The binder covers a mostly helical surface of a Bradyrhizobium heme oxygenase, with histidines and acidic residues on one side and, on the other, a glycine-rich loop amid nonpolar side chains and arginines. All structures and outcomes here are computed, and none rests on a measurement.

Target sequence: MPASDLSFPSLLMPLAAMSDDQLFAGSTNGLRDRLKAATAAAHHALDERLSQFDLTTTPHYRRFLQASAAAVLPLEQVLEQAGVGEMLCDWAGRRRAEAITTDLADLNGSVVPIELPTPPLDRPFVFGTLYVLEGSRLGAVYLLRVVTASADPRARRATRYLRHGAGQGLWRSFLERLAREPLTPDDEVRMIASARAAFAVFAKAVESA

The starting design is a 67-residue minibinder with two helices joined by a loop: MTEEEKAERLKELRAERYPVIDIIYDIGELYEGIPETSNGPQTRQYRKDLDKQFAIFKALIEQIQAL

Co-folded model of the target and the binder:
């Protein structure tokens, strides 16, 4: 029997076709599911804009990193101003500002940070913003496969941002932390607004690149 | 083709990308925590699942660029 037959269920079961048990085990965090649903349109709009980049070419990859840094740097700054390091004990290991600025230096890129509105610097803002920043890790493995196919070794080496935290389960542990946050219904409304605002910062950064 | 027909074709092709993007993110979540350097069967299946979606997405981009 070929080994590929042993993985037959996983080949036929994308998340959309997964068993109810697998999907509903993940859905016991009703807050996460509501947040995902409430931000889906903003997420699709951002991904549509990002699809204009051919990341197999160094100029487009540099522009992608420039746009990403234009959002990541100011968002991480305001998270730190809001005290994220006191809310997540592993915050230092989640920070990507150094990784992406090092990648840009290797590619002779530059950053024009997006000017942020003045948000309330509270816990719903922190968790809503983190939802977007940590969620961006889910796409990074796919993007890394695209970038490492580049003919330019400088682009292939400038992958500290995309590789950051790989294999560490940072998205899963963030969701576990979010599930323990005691949020009121008003807090949830403000957290959704903050997540949508974070997507808008990325979208504006892509438009400016 | 007319400008209106071209715009409608682009709209349709771009809409076909949304399910592909959603599946890519769902695959990422399903396999989250697997080290990039792993060589196990789960890592190989993860790469196969992503490569399949990447090929679909690339084909859609090529059709959009041809308009």
């Amino acid at each position: 029997m070929p080994a590929s037959d042993l993985s037959f269920p996983s080949l036929l079961m994308p998340l959309a076709a997964m068993s109810d048990d697998q999907l509903f085990a993940g859905s016991t965090n009703g807050l996460r599911d509501r947040l995902k649903a409430a931000t889906a349109a903003a997420h699709h709009a951002l991904d549509e804009r990002l699809s204009q980049f051919d990341l197999t070419t160094t100029p487009h990859y540099r522009r992608f990193l420039q746009a990403s840094a234009a959002a990541v740097l100011p968002l991480e700054q305001v998270l730190e101003q809001a005290g994220v390091g006191e809310m997540l004990c592993d915050w230092a290991g989640r920070r990507r500002a150094e990784a992406i600025t090092t990648d840009l230096a290797d590619l002779n890129g530059s950053v024009v940070p997006i000017e942020l509105p003045t948000p309330p610097l509270d816990r719903p803002f922190v968790f809503g913003t983190l939802y977007v920043l940590e969620g961006s890790r889910l796409g990074a493995v796919y993007l890394l496969r695209v970038v490492t196919a580049s003919a330019d070794p400088r682009a292939r080496r400038a992958t500290r941002y995309l590789r950051h935290g790989a294999g560490q389960g940072l998205w899963r542990s963030f969701l576990e932390r979010l599930a323990r946050e005691p949020l009121t219904p008003d807090d949830e409304v403000r957290m959704i607004a903050s997540a949508r605002a974070a997507f808008a910062v990325f979208a504006k950064a892509v438009e400016s690149a | 083709m007319t400008e209106e027909e071209k715009a409608e074709r682009l709209k349709e092709l771009r809409a076909e990308r949304y399910p592909v993007i959603d599946i890519i993110y769902d695959i990422g979540e399903l396999y989250e925590g697997i080290p990039e350097t792993s060589n196990g069967p789960q890592t190989r299946q993860y790469r196969k699942d992503l490569d399949k979606q990447f090929a679909i997405f690339k084909a859609l981009i090529e059709q959009i660029q041809a308009l």

## Step 1: Y46L

The Y46L variant shows essentially unchanged predicted binding. Tyr46, on binder helix 2, rests against target Val141, while leucine finds no lasting partner. Binder Tyr31 picks up Val141 instead, which may offset the loss. The change is not kept.

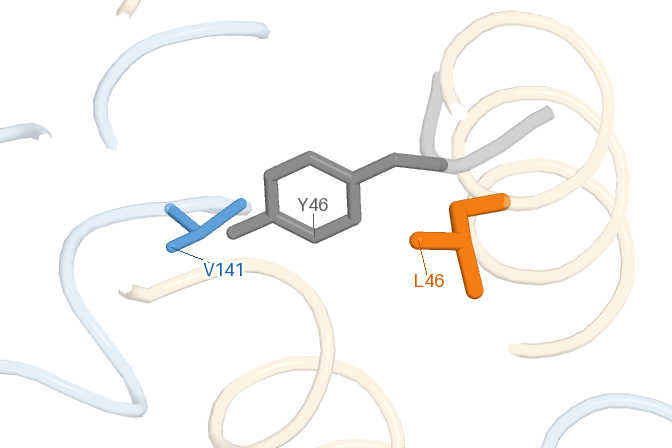
Y46L beside target Val141, with the old side chain gray, the new one orange and target residues blue. The close-ups each come from a single predicted structure, whose polar contacts are dashed; the text follows the consensus of the predictions, so the two can differ.

## Step 2: E36A/D49E

The predicted effect of E36A/D49E is that binding gets weaker. Glu36 in the binder's loop forms a salt bridge with target Arg163, whereas Asp49 on helix 2 only grazes target Ser10 and Leu11. Losing the bridge is a plausible cause, but the changes come together and the variant cannot be placed reliably.

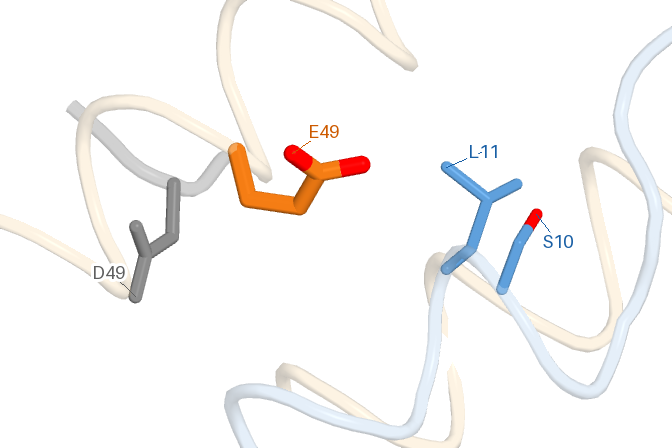
D49E near target Ser10 and Leu11.

## Step 3: R17D/R47Y

In this model, R17D/R47Y appears to leave the binder far worse at binding the target. Arg17 on helix 1 pairs with target Glu48 and hydrogen-bonds to Ser51, while Arg47 on helix 2 hardly reaches target Arg145. Aspartate at 17 would face an acidic patch, so repulsion is a reasonable guess, though the new binding geometry is uncertain.

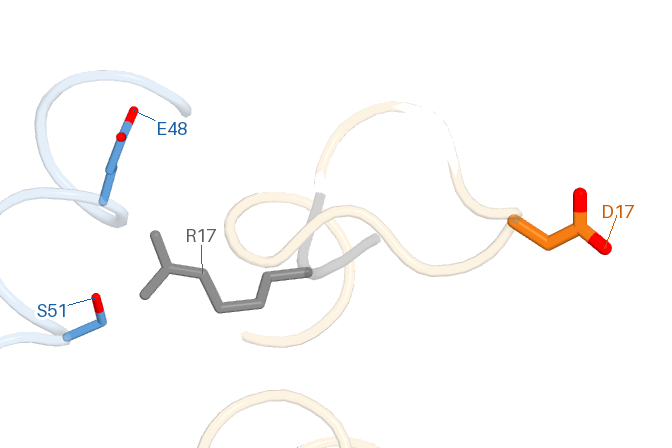
R17D laid onto the earlier design's pose, with target Glu48 and Ser51.

## Step 4: E32T/D51Y

E32T/D51Y seems to hurt predicted binding. Glu32, at the end of binder helix 1, hydrogen-bonds to the backbone of target Leu170, Trp171 and Arg172, and Asp51 on helix 2 forms a salt bridge with target Arg145. Removing either carboxylate could be costly, and no dependable pose shows what replaces them.

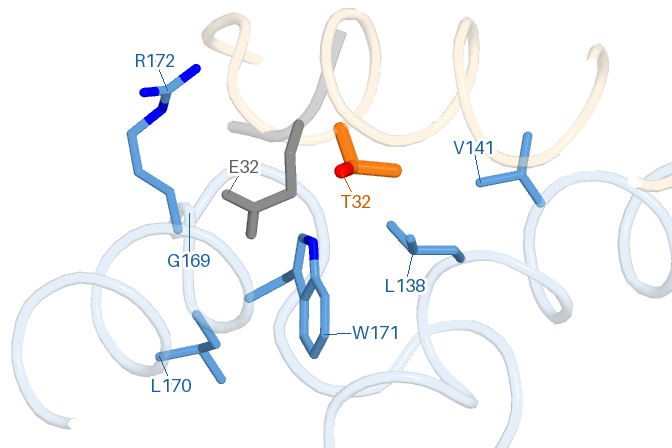
E32T with target Gly169, Leu170, Trp171 and Arg172.

## Step 5: G33Y

With G33Y, the binder is predicted to underperform the best design so far, which is still the starting one. Gly33 opens the binder's loop and skims target Gly167 and Gly169. A ring may crowd that approach, or the turn may need glycine's flexibility; the variant's placement is too uncertain to tell.

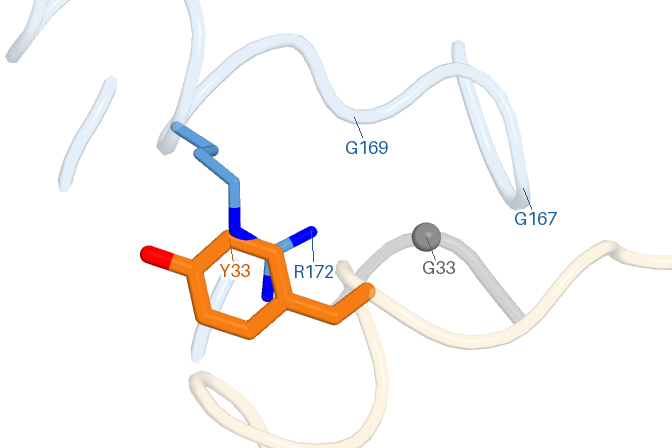
G33Y laid onto the earlier design's pose, with target Gly167, Gly169 and Arg172.

## Step 6: L30M

Given L30M, modelled binding stays about level. Leu30 on helix 1 leans on target Leu15, whereas methionine merely brushes target Gln22. That nonpolar contact therefore seems to contribute little. Leu30 stays.

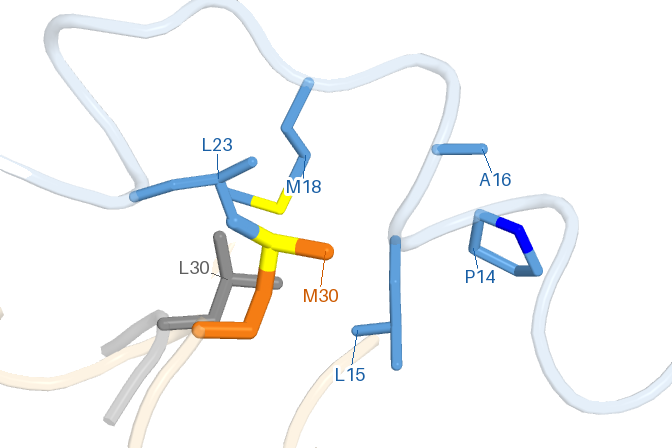
L30M near target Pro14, Leu15 and Met18.

## Step 7: E32R/D49S

The E32R/D49S variant shows poorer predicted binding and has no trustworthy pose. Arginine cannot accept hydrogen bonds from the target backbone as binder Glu32 can, and it would bring positive charge toward target Arg172. Binder Asp49 is peripheral, so position 32 is the likelier, though unproven, cause.

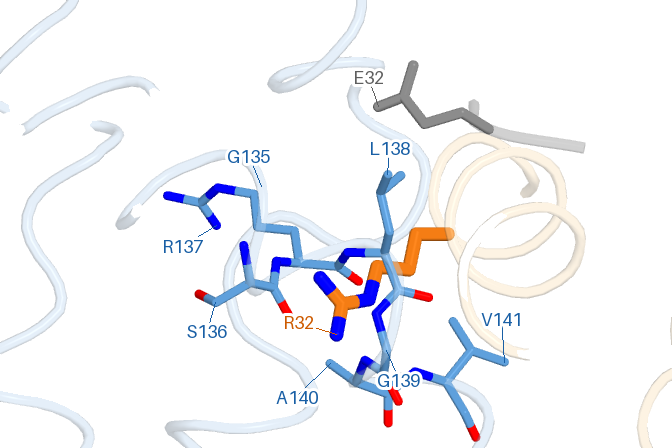
E32R laid onto the earlier design's pose, with target Gly135 through Val141.

## Step 8: E32D/F57K

The predicted effect of E32D/F57K is that binding gets much stronger, and both changes carry forward. The shorter Asp32 still sits against target Gly169 and Trp171 and bonds to the Arg172 backbone. On helix 2, Phe57 scarcely meets target Ser51 and Tyr142, but Lys57 forms a salt bridge with target Asp47.

The binder also shifts, so that its Arg17 pairs with target Asp47 and its Ile21 meets target His44. Extra positive charge plausibly suits this acidic patch, but neither change is tested alone.

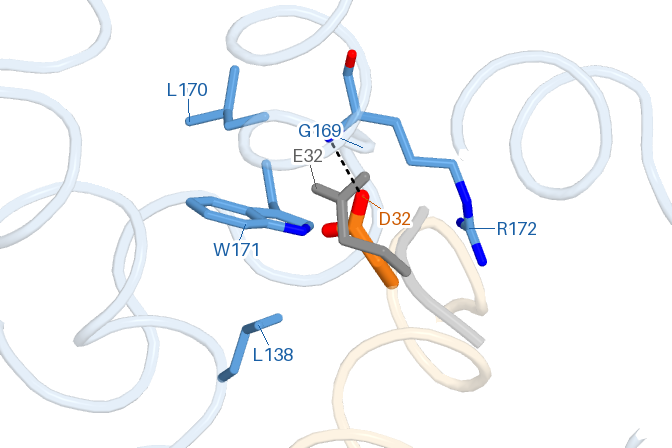
E32D with target Gly169, Trp171 and Arg172.

## Step 9: L30P/D32E

In this model, L30P/D32E appears to leave the binder far worse at binding than the step 8 design. Neither leucine nor proline at 30 holds a target contact here. The pose moves, and Glu32 touches target Leu138 and bonds to the backbone of Trp171 in place of Arg172. Proline may distort the end of helix 1, so this is no clean comparison of glutamate with aspartate.

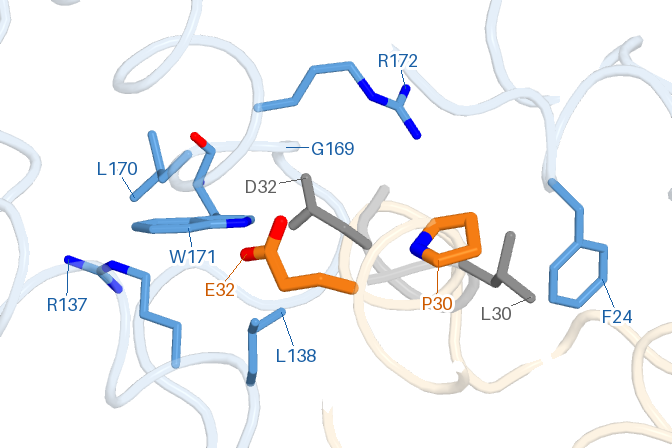
L30P/D32E with target Phe24, Leu138, Trp171 and Arg172.

## Step 10: Y31M

Y31M seems to help predicted binding and joins the best design so far. Both side chains, near the end of helix 1, lie against target Val141. The difference appears next door, where binder Asp32 gains a backbone-to-backbone hydrogen bond with target Gly169 and a bond to the Trp171 backbone. The slimmer, flexible methionine may let this helix end settle more snugly.

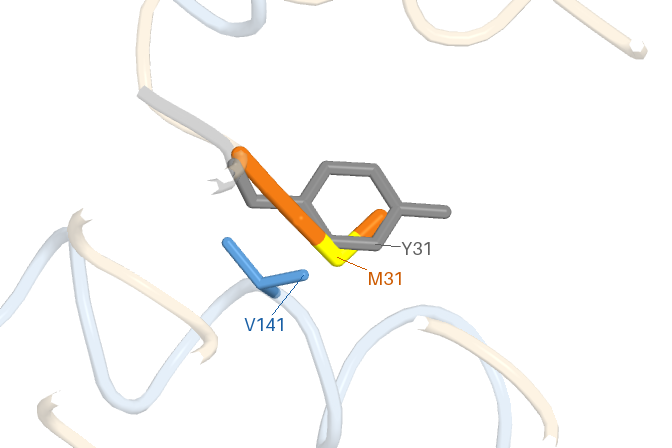
Y31M beside target Val141.

## Step 11: D22F/G33I

With D22F/G33I, the binder is expected to underperform the step 10 design. Asp22 on helix 1 gives up its hydrogen bond to target His44, and phenylalanine lies against target Lys36 and Ala40. In the loop, Ile33 presses on target Arg172, which glycine only skims. The added packing apparently fails to repay the lost bond, the lost flexibility, or both.

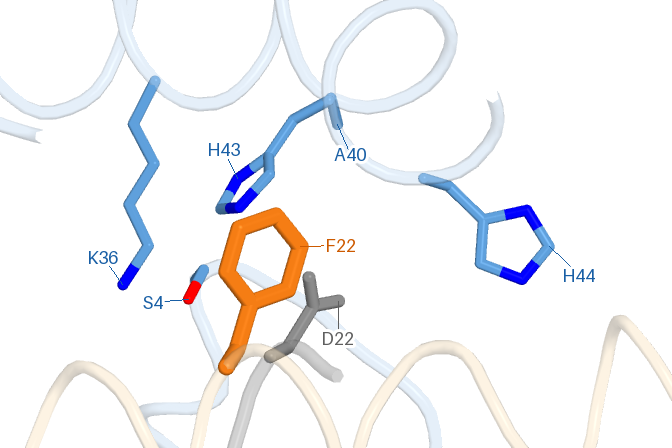
D22F with target Lys36, Ala40 and His44.

## Step 12: D32W/G33T

Given D32W/G33T, computed binding drops sharply. Asp32's hydrogen bonds to target Gly169, Trp171 and Arg172 disappear. Tryptophan lies instead against target Arg137, Leu138, Gly165 and Ala166, bonding to the Arg137 backbone, while Thr33 meets target Arg172. Losing the aspartate network probably matters, although replacing binder Gly33 may also contribute.

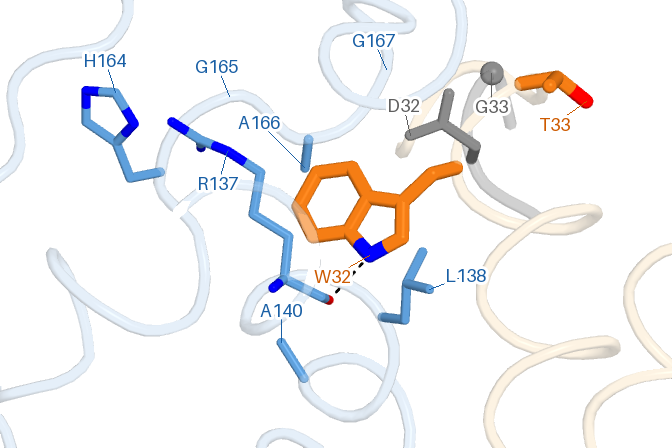
D32W/G33T with target Arg137, Leu138, Gly165 and Ala166.

## Step 13: Y18S/F54Q

The Y18S/F54Q variant shows better predicted binding and becomes the best design so far. On helix 1, Ser18 keeps tyrosine's contact with target His44 and adds a hydrogen bond to it. On helix 2, Gln54 stays against target Tyr142 but loses phenylalanine's contact with Leu143.

Binder Lys57 and Ile61 now nestle against target Asp47 and Glu48, respectively, while binder Arg17 loses its salt bridge to Glu48. Smaller side chains may let the helices reseat, but the credit cannot be divided.

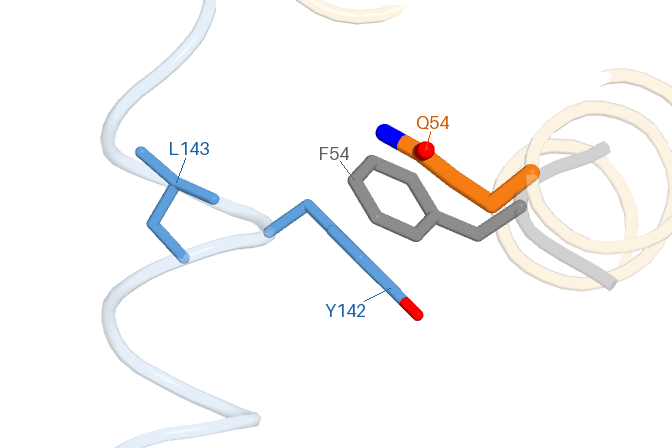
F54Q beside target Tyr142 and Leu143.

## Step 14: S18Y/G33P

The expected effect of S18Y/G33P is that binding weakens. Tyr18 still touches target His44 but lacks serine's hydrogen bond, and the packing just gained by binder Lys57 and Ile61 is lost. Pro33, like glycine, only grazes target Gly167 and Gly169, so any cost there probably comes from constraining the binder's backbone.

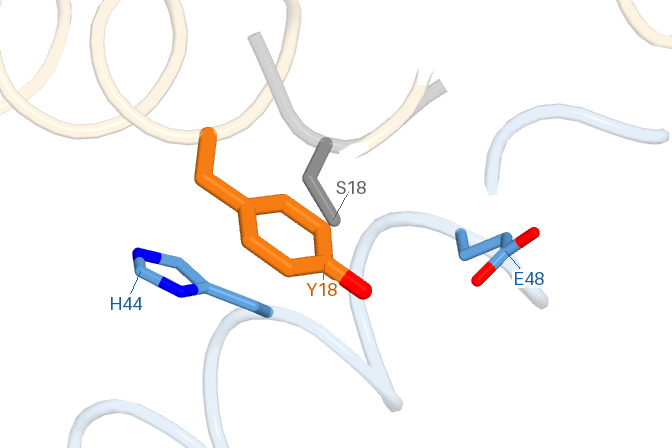
S18Y with target His44 and Glu48.

## Step 15: S18Y/Y25N

In this model, S18Y/Y25N appears to leave the binder no better or worse at binding, and it is not kept. Position 18 again loses its hydrogen bond to target His44. Tyr25 on helix 1 covers target His43, Leu138 and Gly139, while asparagine reaches only His43. The contacts do not explain the level result, which cautions against treating Ser18 or Tyr25 as essential.

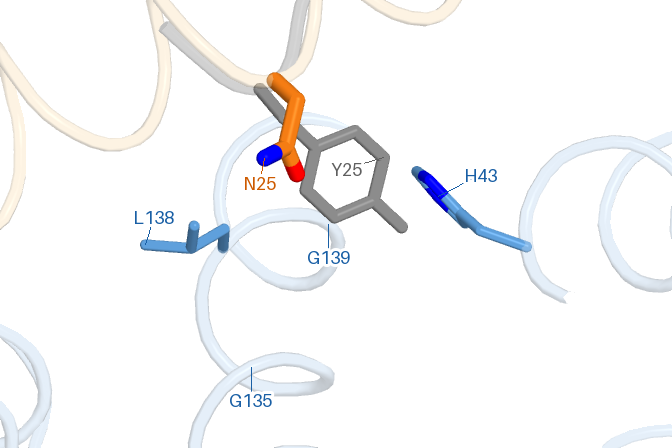
Y25N with target His43, Leu138 and Gly139.

## What the predictions favor

The best design overall comes from step 13. It carries Y18S/Y31M/E32D/F54Q/F57K and is predicted to bind far better than the start, with a confidently modelled interface.

Final sequence: MTEEEKAERLKELRAERSPVIDIIYDIGELMDGIPETSNGPQTRQYRKDLDKQQAIKKALIEQIQAL

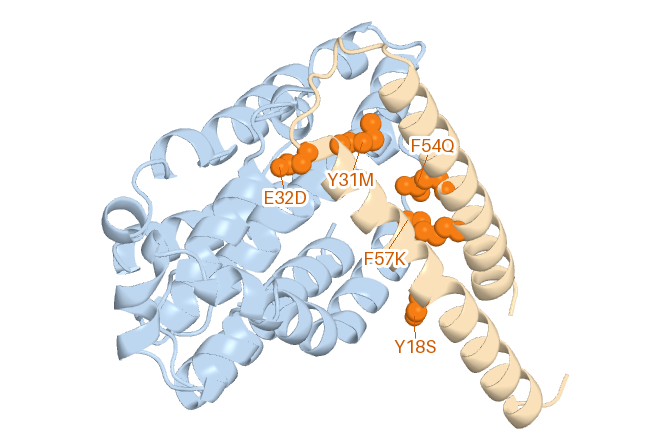
The whole final complex, with the target pale blue, the binder pale orange and side chains that differ from the start as orange spheres.

At the end of binder helix 1, the predictions favor an acid at 32, aspartate in the best design, to engage the target backbone from Gly169 to Arg172. They prefer it flanked by a flexible nonpolar methionine at 31, against target Val141, and glycine at 33. Met31 is the only gain isolated by a single change.

Elsewhere they favor complementary charge. Binder Arg14, Arg17 and Lys57 face target Asp47 and Glu48, while binder Asp26, Glu29, Glu36 and Asp51 pair with target Lys36, Arg32, Arg163 and Arg145, respectively. Small polar residues at binder 18 and 22 hydrogen-bond to target His44, and binder Leu50 and Gln54 cover target Tyr142.

Binder positions 30 and 46 tolerate the methionine and leucine tried there. With the caution that most evidence comes from paired changes, the predictions argue against an acid at 17, proline at 30, replacing Gly33, and removing the carboxylates at 22, 32, 36 or 51.